Researcher: The target is a DUF1795 domain-containing protein from Bacteroidota.

Target sequence: MKHLLIAGLLCSILISWKFDPVELEKKEILEGKVEILLPKHFGIMPEEMLLLKYPSENRPTLVYSDENGTVNIAFNLTASRASQQQLESYKKVFISTFKSSFPTAEWEGNGIKEINGRKVGYLEVVTQAIDTKIYNLLFFTDLDGRLLICTFNCTVENRVEWNEPGKRIFNSLTIK

Starting binder sequence: MTEEERKSLEERIRRENEELERKVREATAGFDGSLADAIKGGFISQRYWQALAALFKELRRER

Here is the predicted structure of the unmutated complex.
């Protein structure tokens, strides 16, 4: 039994040698009201790509992504009223909406978590696209009485590299 | 990707987004319309992920 702990450590060392870790840096966004870790190599999605990927007029306020839009962090500061006491209700609406829109989705979790002094609702769901599967980590809280919705997503093939960084991004959310 | 393939992909994305908007509107009936719109913005374009990535790569190469 003692030997299993040693094998686990060695395996972790070997895997990390094959990958450059994703470098994250602190960013202030949404007029300085939000502080969050974002990948150093991500840029703001250009408008032509944004309009193709999010053709609705209600597209996200801000999207950071890799060059090809396969790994994204989207921020939507909505006009909806929100407070810390409403997060459970919003979580239920999000889950209901995802189930209706993606009936074959594979659910991995949901909850309300204390992050940097504020409750933050979240859900994790793998949705089926036509040409791949997508891991979605949606997280939300109130910002100045309005609902802020954040979505980290990537293809499931990218999860080897991005699953842990996505969690770090989520856990770094700070409302100022 | 040819111009015809690009145009076809854009039209398919538009149709899929229209269907998704209908589903979201139904699922959020009775809630603030602003919330329904925000949820739609977060869900859209998930169906053609790889095809969009290929298109974005081609658009950058042409600059």
């Amino acid at each position: 039994m003692k030997h299993l702990l040693i094998a686990g450590l060695l395996c972790s060392i070997l895997i990390s040698w094959k990958f450059d870790p994703v470098e994250l840096e602190k960013k202030e966004i949404l007029e300085g009201k939000v502080e969050i870790l974002l990948p150093k190599h991500f840029g703001i999605m250009p408008e032509e790509m944004l309009l193709l990927k999010y053709p609705s007029e209600n597209r996200p306020t801000l999207v950071y992504s890799d060059e090809n839009g396969t790994v994204n962090i989207a921020f939507n500061l909505t006009a909806s009223r929100a407070s810390q006491q409403q997060l459970e209700s919003y979580k239920k609406v999000f889950i209901s909406t995802f189930k209706s829109s993606f009936p074959t989705a594979e659910w991995e979790g949901n909850g309300i978590k204390e992050i940097n002094g504020r409750k933050v609702g979240y859900l994790e769901v793998v949705t089926q696209a036509i040409d791949t599967k997508i891991y979605n980590l949606l997280f939300f809280t109130d910002l100045d009485g309005r609902l802020l919705i954040c979505t980290f997503n990537c293809t499931v093939e990218n999860r080897v590299e991005w699953n842990e960084p996505g969690k770090r991004i989520f856990n770094s959310l700070t409302i100022k | 990707m040819t111009e015809e393939e690009r145009k076809s992909l854009e039209e398919r994305i538009r149709r899929e987004n229209e269907e998704l908007e209908r589903k979201v509107r139904e699922a959020t009936a009775g809630f603030d319309g602003s919330l329904a719109d925000a949820i739609k913005g977060g869900f859209i374009s998930q169906r053609y992920w790889q095809a969009l990535a290929a298109l974005f790569k081609e658009l950058r190469r042409e600059r």

Modeller: Nothing here was measured: every structure and outcome is a computed prediction.

Researcher: The first design is E16Q/F43K/F56Y, in a binder with no reliable placement on the target. Does the modelled complex tighten or loosen?

Modeller: It loosens, so the starting binder stays. The variant has no reliable placement either, which leaves no contacts to explain the result.

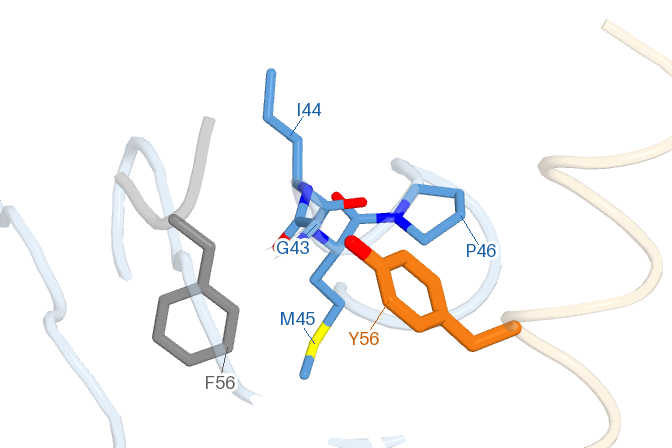
F56Y near target Ile44, Met45 and Pro46, with the old binder overlaid on the new pose; old side chains are gray, new ones orange and target residues blue. Only one of the repeated predictions is pictured each time, with dashes for its possible hydrogen bonds; a bond that most other predictions lack is treated as absent in the text.

Researcher: I44A/W49Y changes a helix 2 residue and the following loop, neither with dependable contacts. Is it predicted to bind worse?

Modeller: No, better, and it becomes the best design so far. The binder now settles into place. Ala44 rests on target Tyr54, while Tyr49 lies against target Ile134 and Thr155 and hydrogen bonds to Thr70, Asn72, Asn153 and Asp131. Trimming both side chains may let the binder sit closer.

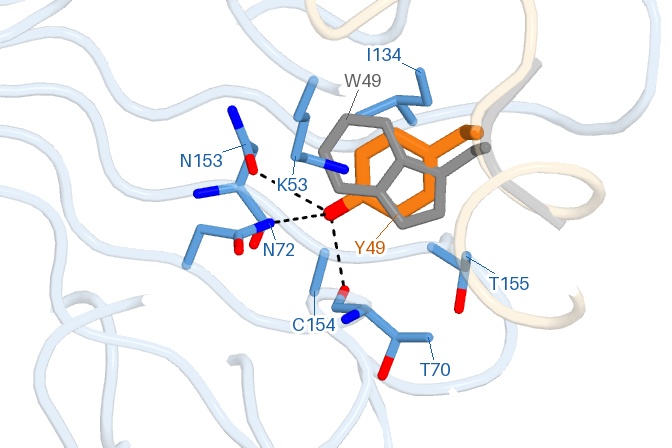
W49Y among target Thr70, Asn72, Ile134, Asn153 and Thr155.

Researcher: Binder Asn17 touches target Pro55, and binder Gln50 meets target Asp131 and Thr132. Would N17H/Q50A be expected to lose grip?

Modeller: No, its predicted grip stays about the same, and it is not kept. His17 also reaches target Ser56. Ala50 retains the old contacts, probably in part because the hydrogen bond to Asp131 comes from the backbone.

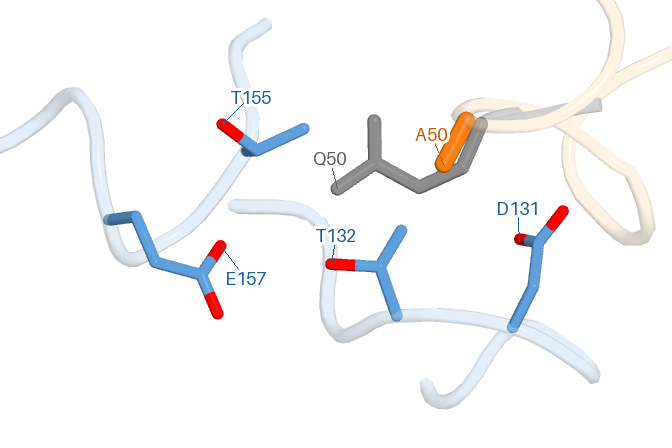
Q50A beside target Asp131 and Thr132.

Researcher: Binder Glu21 grazes target Ser56. In helix 3, binder Leu52 lies on target Leu52 and Lys53, and binder Phe56 on those plus Met49, Asn68 and Gly69. True or false: E21R/L52I/F56Q costs predicted binding.

Modeller: True, and it is dropped. The binder no longer docks reliably. Exchanging a well-packed ring for polar glutamine is a plausible cause, though the other substitutions could contribute.

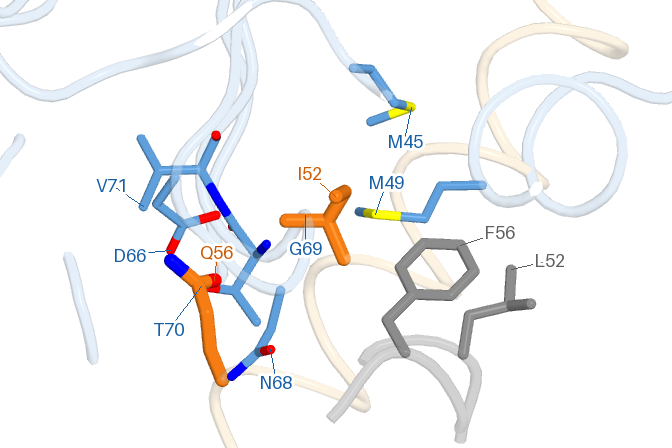
F56Q and L52I, overlaid on the earlier pose, near target Met49, Asn68 and Gly69.

Researcher: I only have budget for predicted improvements. Does L20Y/D37Y/L59E qualify? Binder Asp37 rests on target Asn58, Leu20 brushes target Ser101, and Leu59 brushes target Glu48 and Leu52.

Modeller: It doesn't; predicted binding falls and the placement becomes uncertain. The tyrosines may be too bulky, or Glu59 may repel target Glu48.

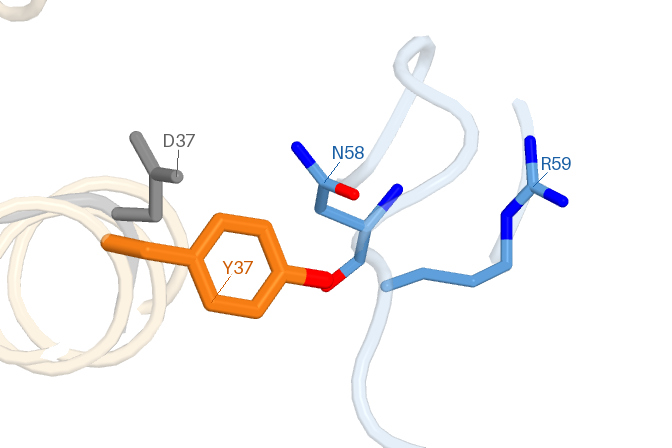
D37Y beside target Asn58 and Arg59.

Researcher: Binder Ile13 grazes target Leu52, Phe43 sits against target Thr97, Phe98 and Phe102, and Ala44 against target Tyr54. Does I13V/F43T/A44W tighten or loosen the modelled complex?

Modeller: It loosens it, leaving no dependable pose, and is set aside. Threonine probably covers the target's phenylalanines poorly, and tryptophan may be hard to fit at 44.

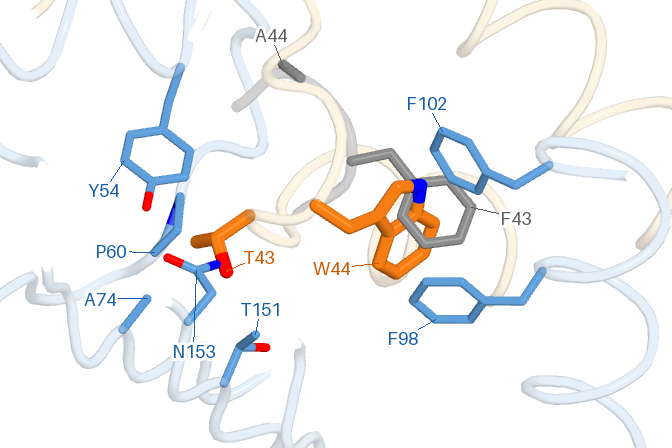
F43T and A44W, overlaid on the earlier pose, near target Tyr54, Phe98 and Phe102.

Researcher: A27I/R47E/Y49P replaces Tyr49, with its hydrogen bonds, along with Ala27, which touches target Thr97, and Arg47, whose backbone pairs with target Ile130. Is it predicted to bind worse than the best design so far?

Modeller: No, about the same, so it is not adopted. Pro49 gives up the hydrogen bonds but still presses on target Thr132, Ile134 and Thr155. Glu47 keeps the backbone pairing, and Ile27 adds target Val93 and Ser96. Nonpolar contact at 49 may matter more than those bonds, unless gains elsewhere mask a loss.

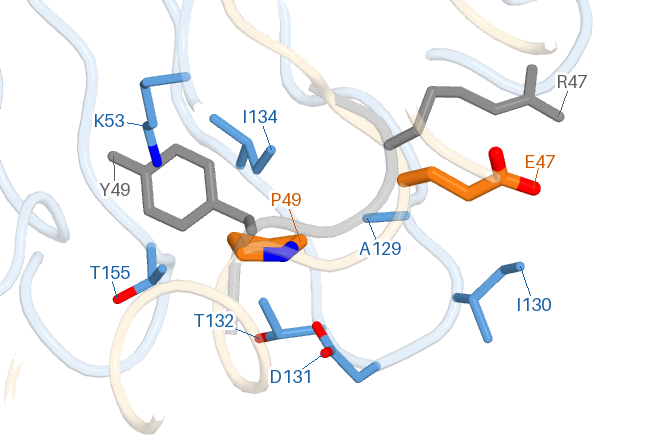
Y49P and R47E near target Ile130, Thr132, Ile134 and Thr155.

Researcher: Would A44Y/R47M be expected to lose grip? It alters the binder residues facing target Tyr54 and Ile130.

Modeller: No, predicted grip is about level, and the best design so far stands. Tyr44 contacts target Ser56 instead, so a large residue can fit there, although neighbouring binder residues lose some contacts. Met47 preserves the backbone bond, which seems indifferent to the side chain.

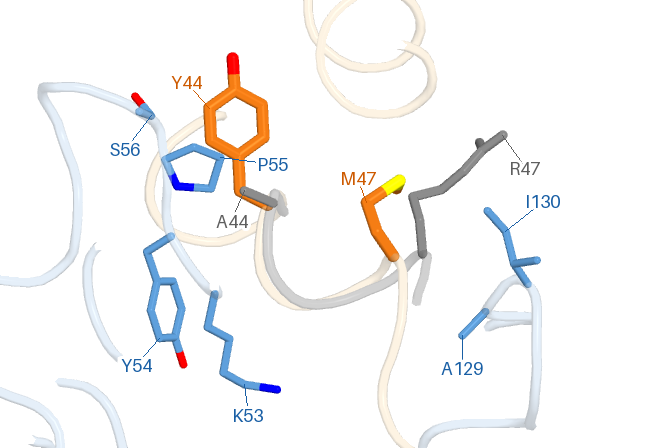
A44Y and R47M near target Tyr54, Ser56 and Ile130.

Researcher: In helix 2, Ile39 contacts target Phe94, while Gly41 only skims target Tyr54 and the loop through Pro60. True or false: I39L/G41A costs predicted binding.

Modeller: False; it gains, and both substitutions carry forward. Leu39 stays on Phe94, and Ala41 now nestles against target Arg59 and Pro60. The added methyl probably fills a small gap, and both new residues favour a helix more than the old ones.

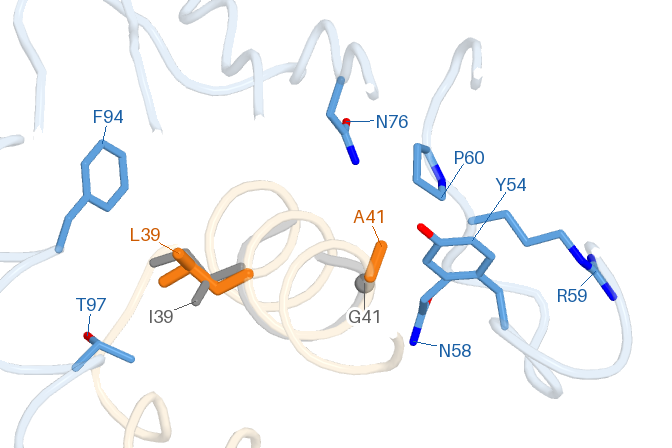
G41A and I39L near target Arg59, Pro60 and Phe94.

Researcher: Binder Ala27 now grazes target Ser100, and Tyr48 covers target Ile130 and Asp131. Does A27L/Y48N qualify as a predicted improvement?

Modeller: It doesn't; modelled binding goes down, so it is discarded. Leu27 reaches Ser100, but Asn48 hardly meets the target, and binder Leu20 loses target Phe102. A small polar residue probably cannot cover Ile130 as the ring does.

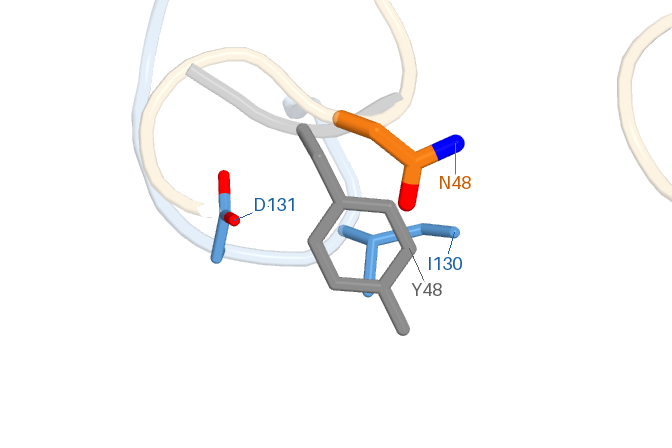
Y48N beside target Ile130 and Asp131.

Researcher: Binder Asn17 sits on target Pro55, Val24 skims target Ser101, and Phe56 lies on target Met49 and Leu52. Does N17S/V24I/F56Y tighten or loosen the modelled complex?

Modeller: It tightens it, and this is now the best design so far. Ser17 and Ile24 make much the same contacts. Tyr56 keeps the ring packing, extends to target Asn68 and Gly69, and hydrogen bonds to the Met49 backbone, which may explain the gain. F56Y also appears in the first design, but with different partners and no settled pose.

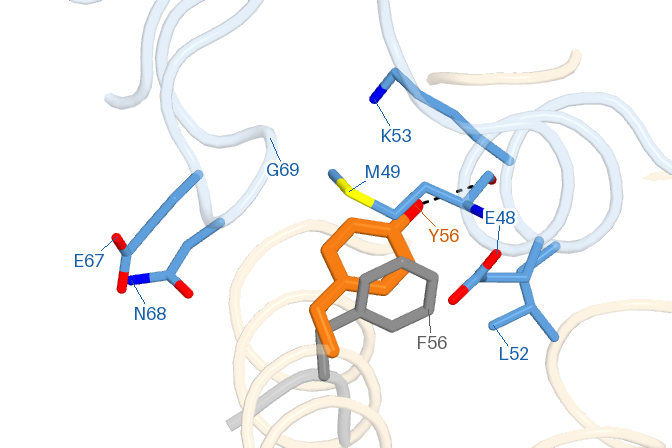
F56Y among target Met49, Leu52, Asn68 and Gly69.

Researcher: Binder Tyr49 still lies on target Ile134 and bonds to Asn153, binder Leu52 meets target Leu52 and Lys53, and Lys57 has no lasting contact. Is Y49F/L52P/K57R predicted to bind worse?

Modeller: No, better, and all three are kept. Phe49 loses the Asn153 bond but packs more broadly, adding target Lys53, Thr70 and Cys154. Pro52 holds the same contacts near the start of helix 3, where proline is often tolerated, and Arg57 hydrogen bonds to target Asn68. The broader packing and that new bond could both help.

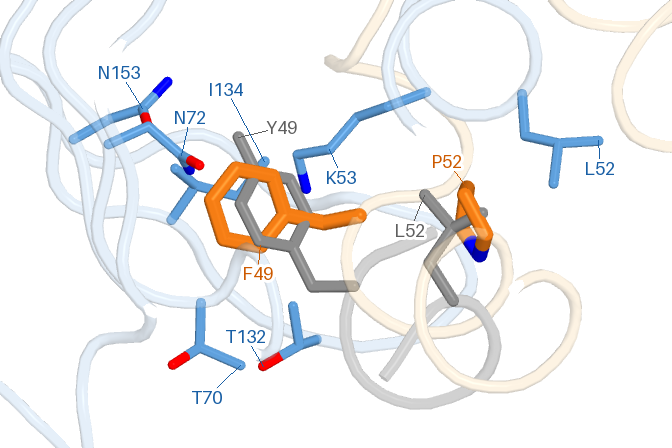
Y49F and L52P near target Leu52, Lys53, Thr70, Ile134 and Asn153.

Researcher: Binder Ala41 abuts target Asn58 and Arg59, and Arg63 forms a salt bridge with target Glu48. Would A41M/R63W be expected to lose grip?

Modeller: Yes, its predicted grip loosens greatly, so it is dropped. Trp63 finds no stable partner. Met41 touches the same residues as alanine, but binder Asp37 loses target Asn58. Crowding at that loop, the missing salt bridge, or both may be responsible.

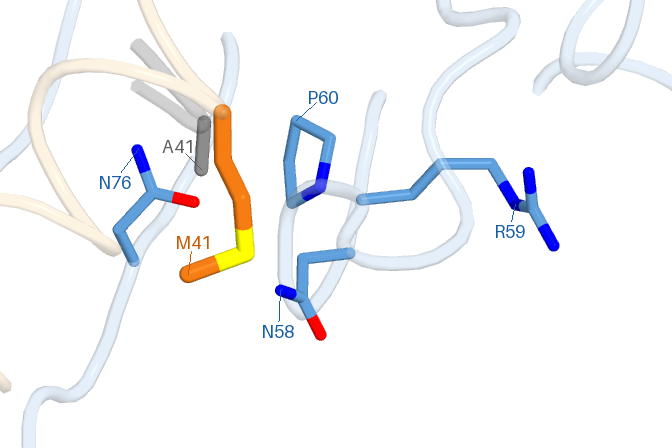
A41M near target Asn58, Arg59 and Pro60.

Researcher: Binder Phe49 has that broad patch around target Ile134, and Leu55 leans on target Leu52. True or false: F49S/L55Y costs predicted binding.

Modeller: True, a great deal, and it is not kept. Ser49 only brushes target Ile130, Tyr55 scarcely reaches Leu52, and the binder shifts. Serine probably leaves bare a surface that even proline partly covers, though Tyr55 may share the blame.

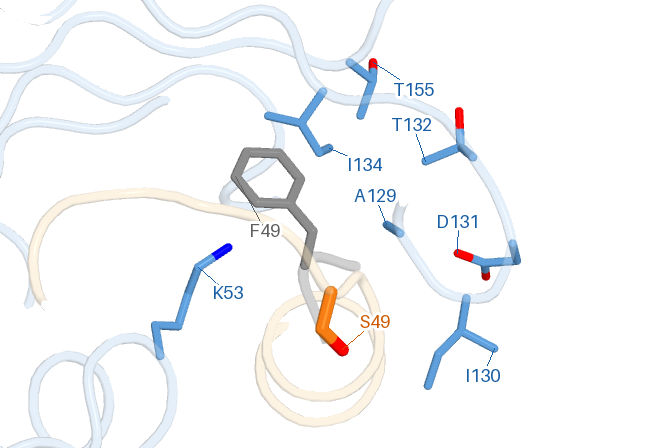
F49S near target Ile130, Thr132, Ile134 and Thr155.

Researcher: Binder Phe43 contacts target Thr97, Phe98, Ser101 and Phe102, and Ser45 rests on target Lys53 and Tyr54. Does F43L/S45N qualify as a predicted improvement?

Modeller: It qualifies; modelled binding goes up, and both carry forward. Leu43 touches only Phe98, while Asn45 keeps its contacts and adds a hydrogen bond to Tyr54. Binder Ser17 and Ala38 gain hydrogen bonds to target Pro55 and Asn76. A smaller but still hydrophobic residue at 43 may allow closer seating.

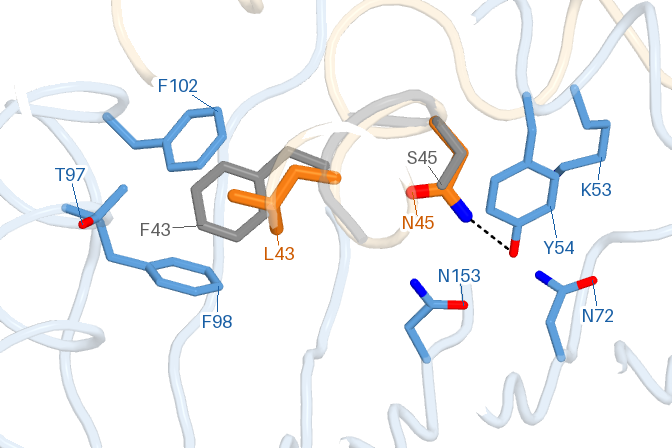
S45N and F43L near target Lys53, Tyr54 and Phe98.

Researcher: Binder Glu16 touches target Ile130. Leu35 and Ala38 lie on target Tyr90 and Thr78, with backbone bonds to Ser80 and Asn76. Does E16D/L35I/A38K tighten or loosen the modelled complex?

Modeller: It loosens it sharply and is rejected. The shorter Asp16 hardly reaches Ile130. Ile35 and Lys38 still touch the target, but both backbone bonds disappear. Branching at 35 or extra length at 38 may hold helix 2 away.

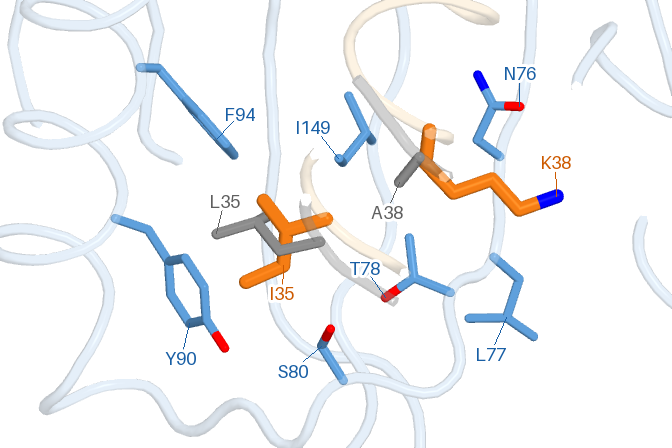
L35I and A38K near target Asn76, Thr78, Ser80 and Tyr90.

Researcher: Which design is best overall?

Modeller: The one carrying I44A/W49Y, I39L/G41A, N17S/V24I/F56Y, Y49F/L52P/K57R and F43L/S45N. It has a confident modelled interface and is predicted to bind far better than the start.

Final binder sequence: MTEEERKSLEERIRRESEELERKIREATAGFDGSLADALKAGLANQRYFQAPAALYRELRRER

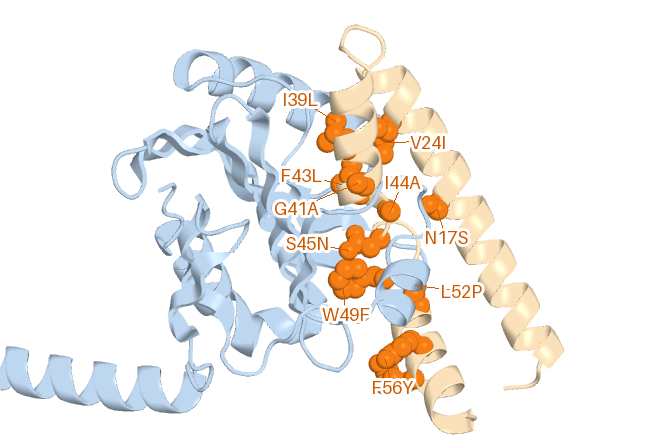
The final complex, with the target pale blue, the binder pale orange and side chains that differ from the start as orange spheres.

Researcher: What does this target want from a binder?

Modeller: Every substitution comes with others, so individual roles are inferred. The predictions favour a nonpolar anchor at binder position 49, with phenylalanine covering the surface around target Ile134 and Thr155. Beside it, they favour a ring at 48 over target Ile130, and a backbone from 47 to 51 that bonds to target Ile130 and Asp131. The side chains at 47 and 50 appear flexible in identity.

In helix 2, they favour leucines at 35, 39 and 43 against target Tyr90, Phe94 and Phe98, alanines at 38, 41 and 44, and asparagine just beyond, at 45, bonding to target Tyr54. In helix 3, they favour tyrosine at 56 against target Met49 and arginine at 57 reaching target Asn68.

The predictions argue against long side chains at 38 and 41, and against polar replacements for the packing residues at 43, 48, 49 and 56. Arg63 may also be worth keeping, although its salt bridge is not seen in the final model.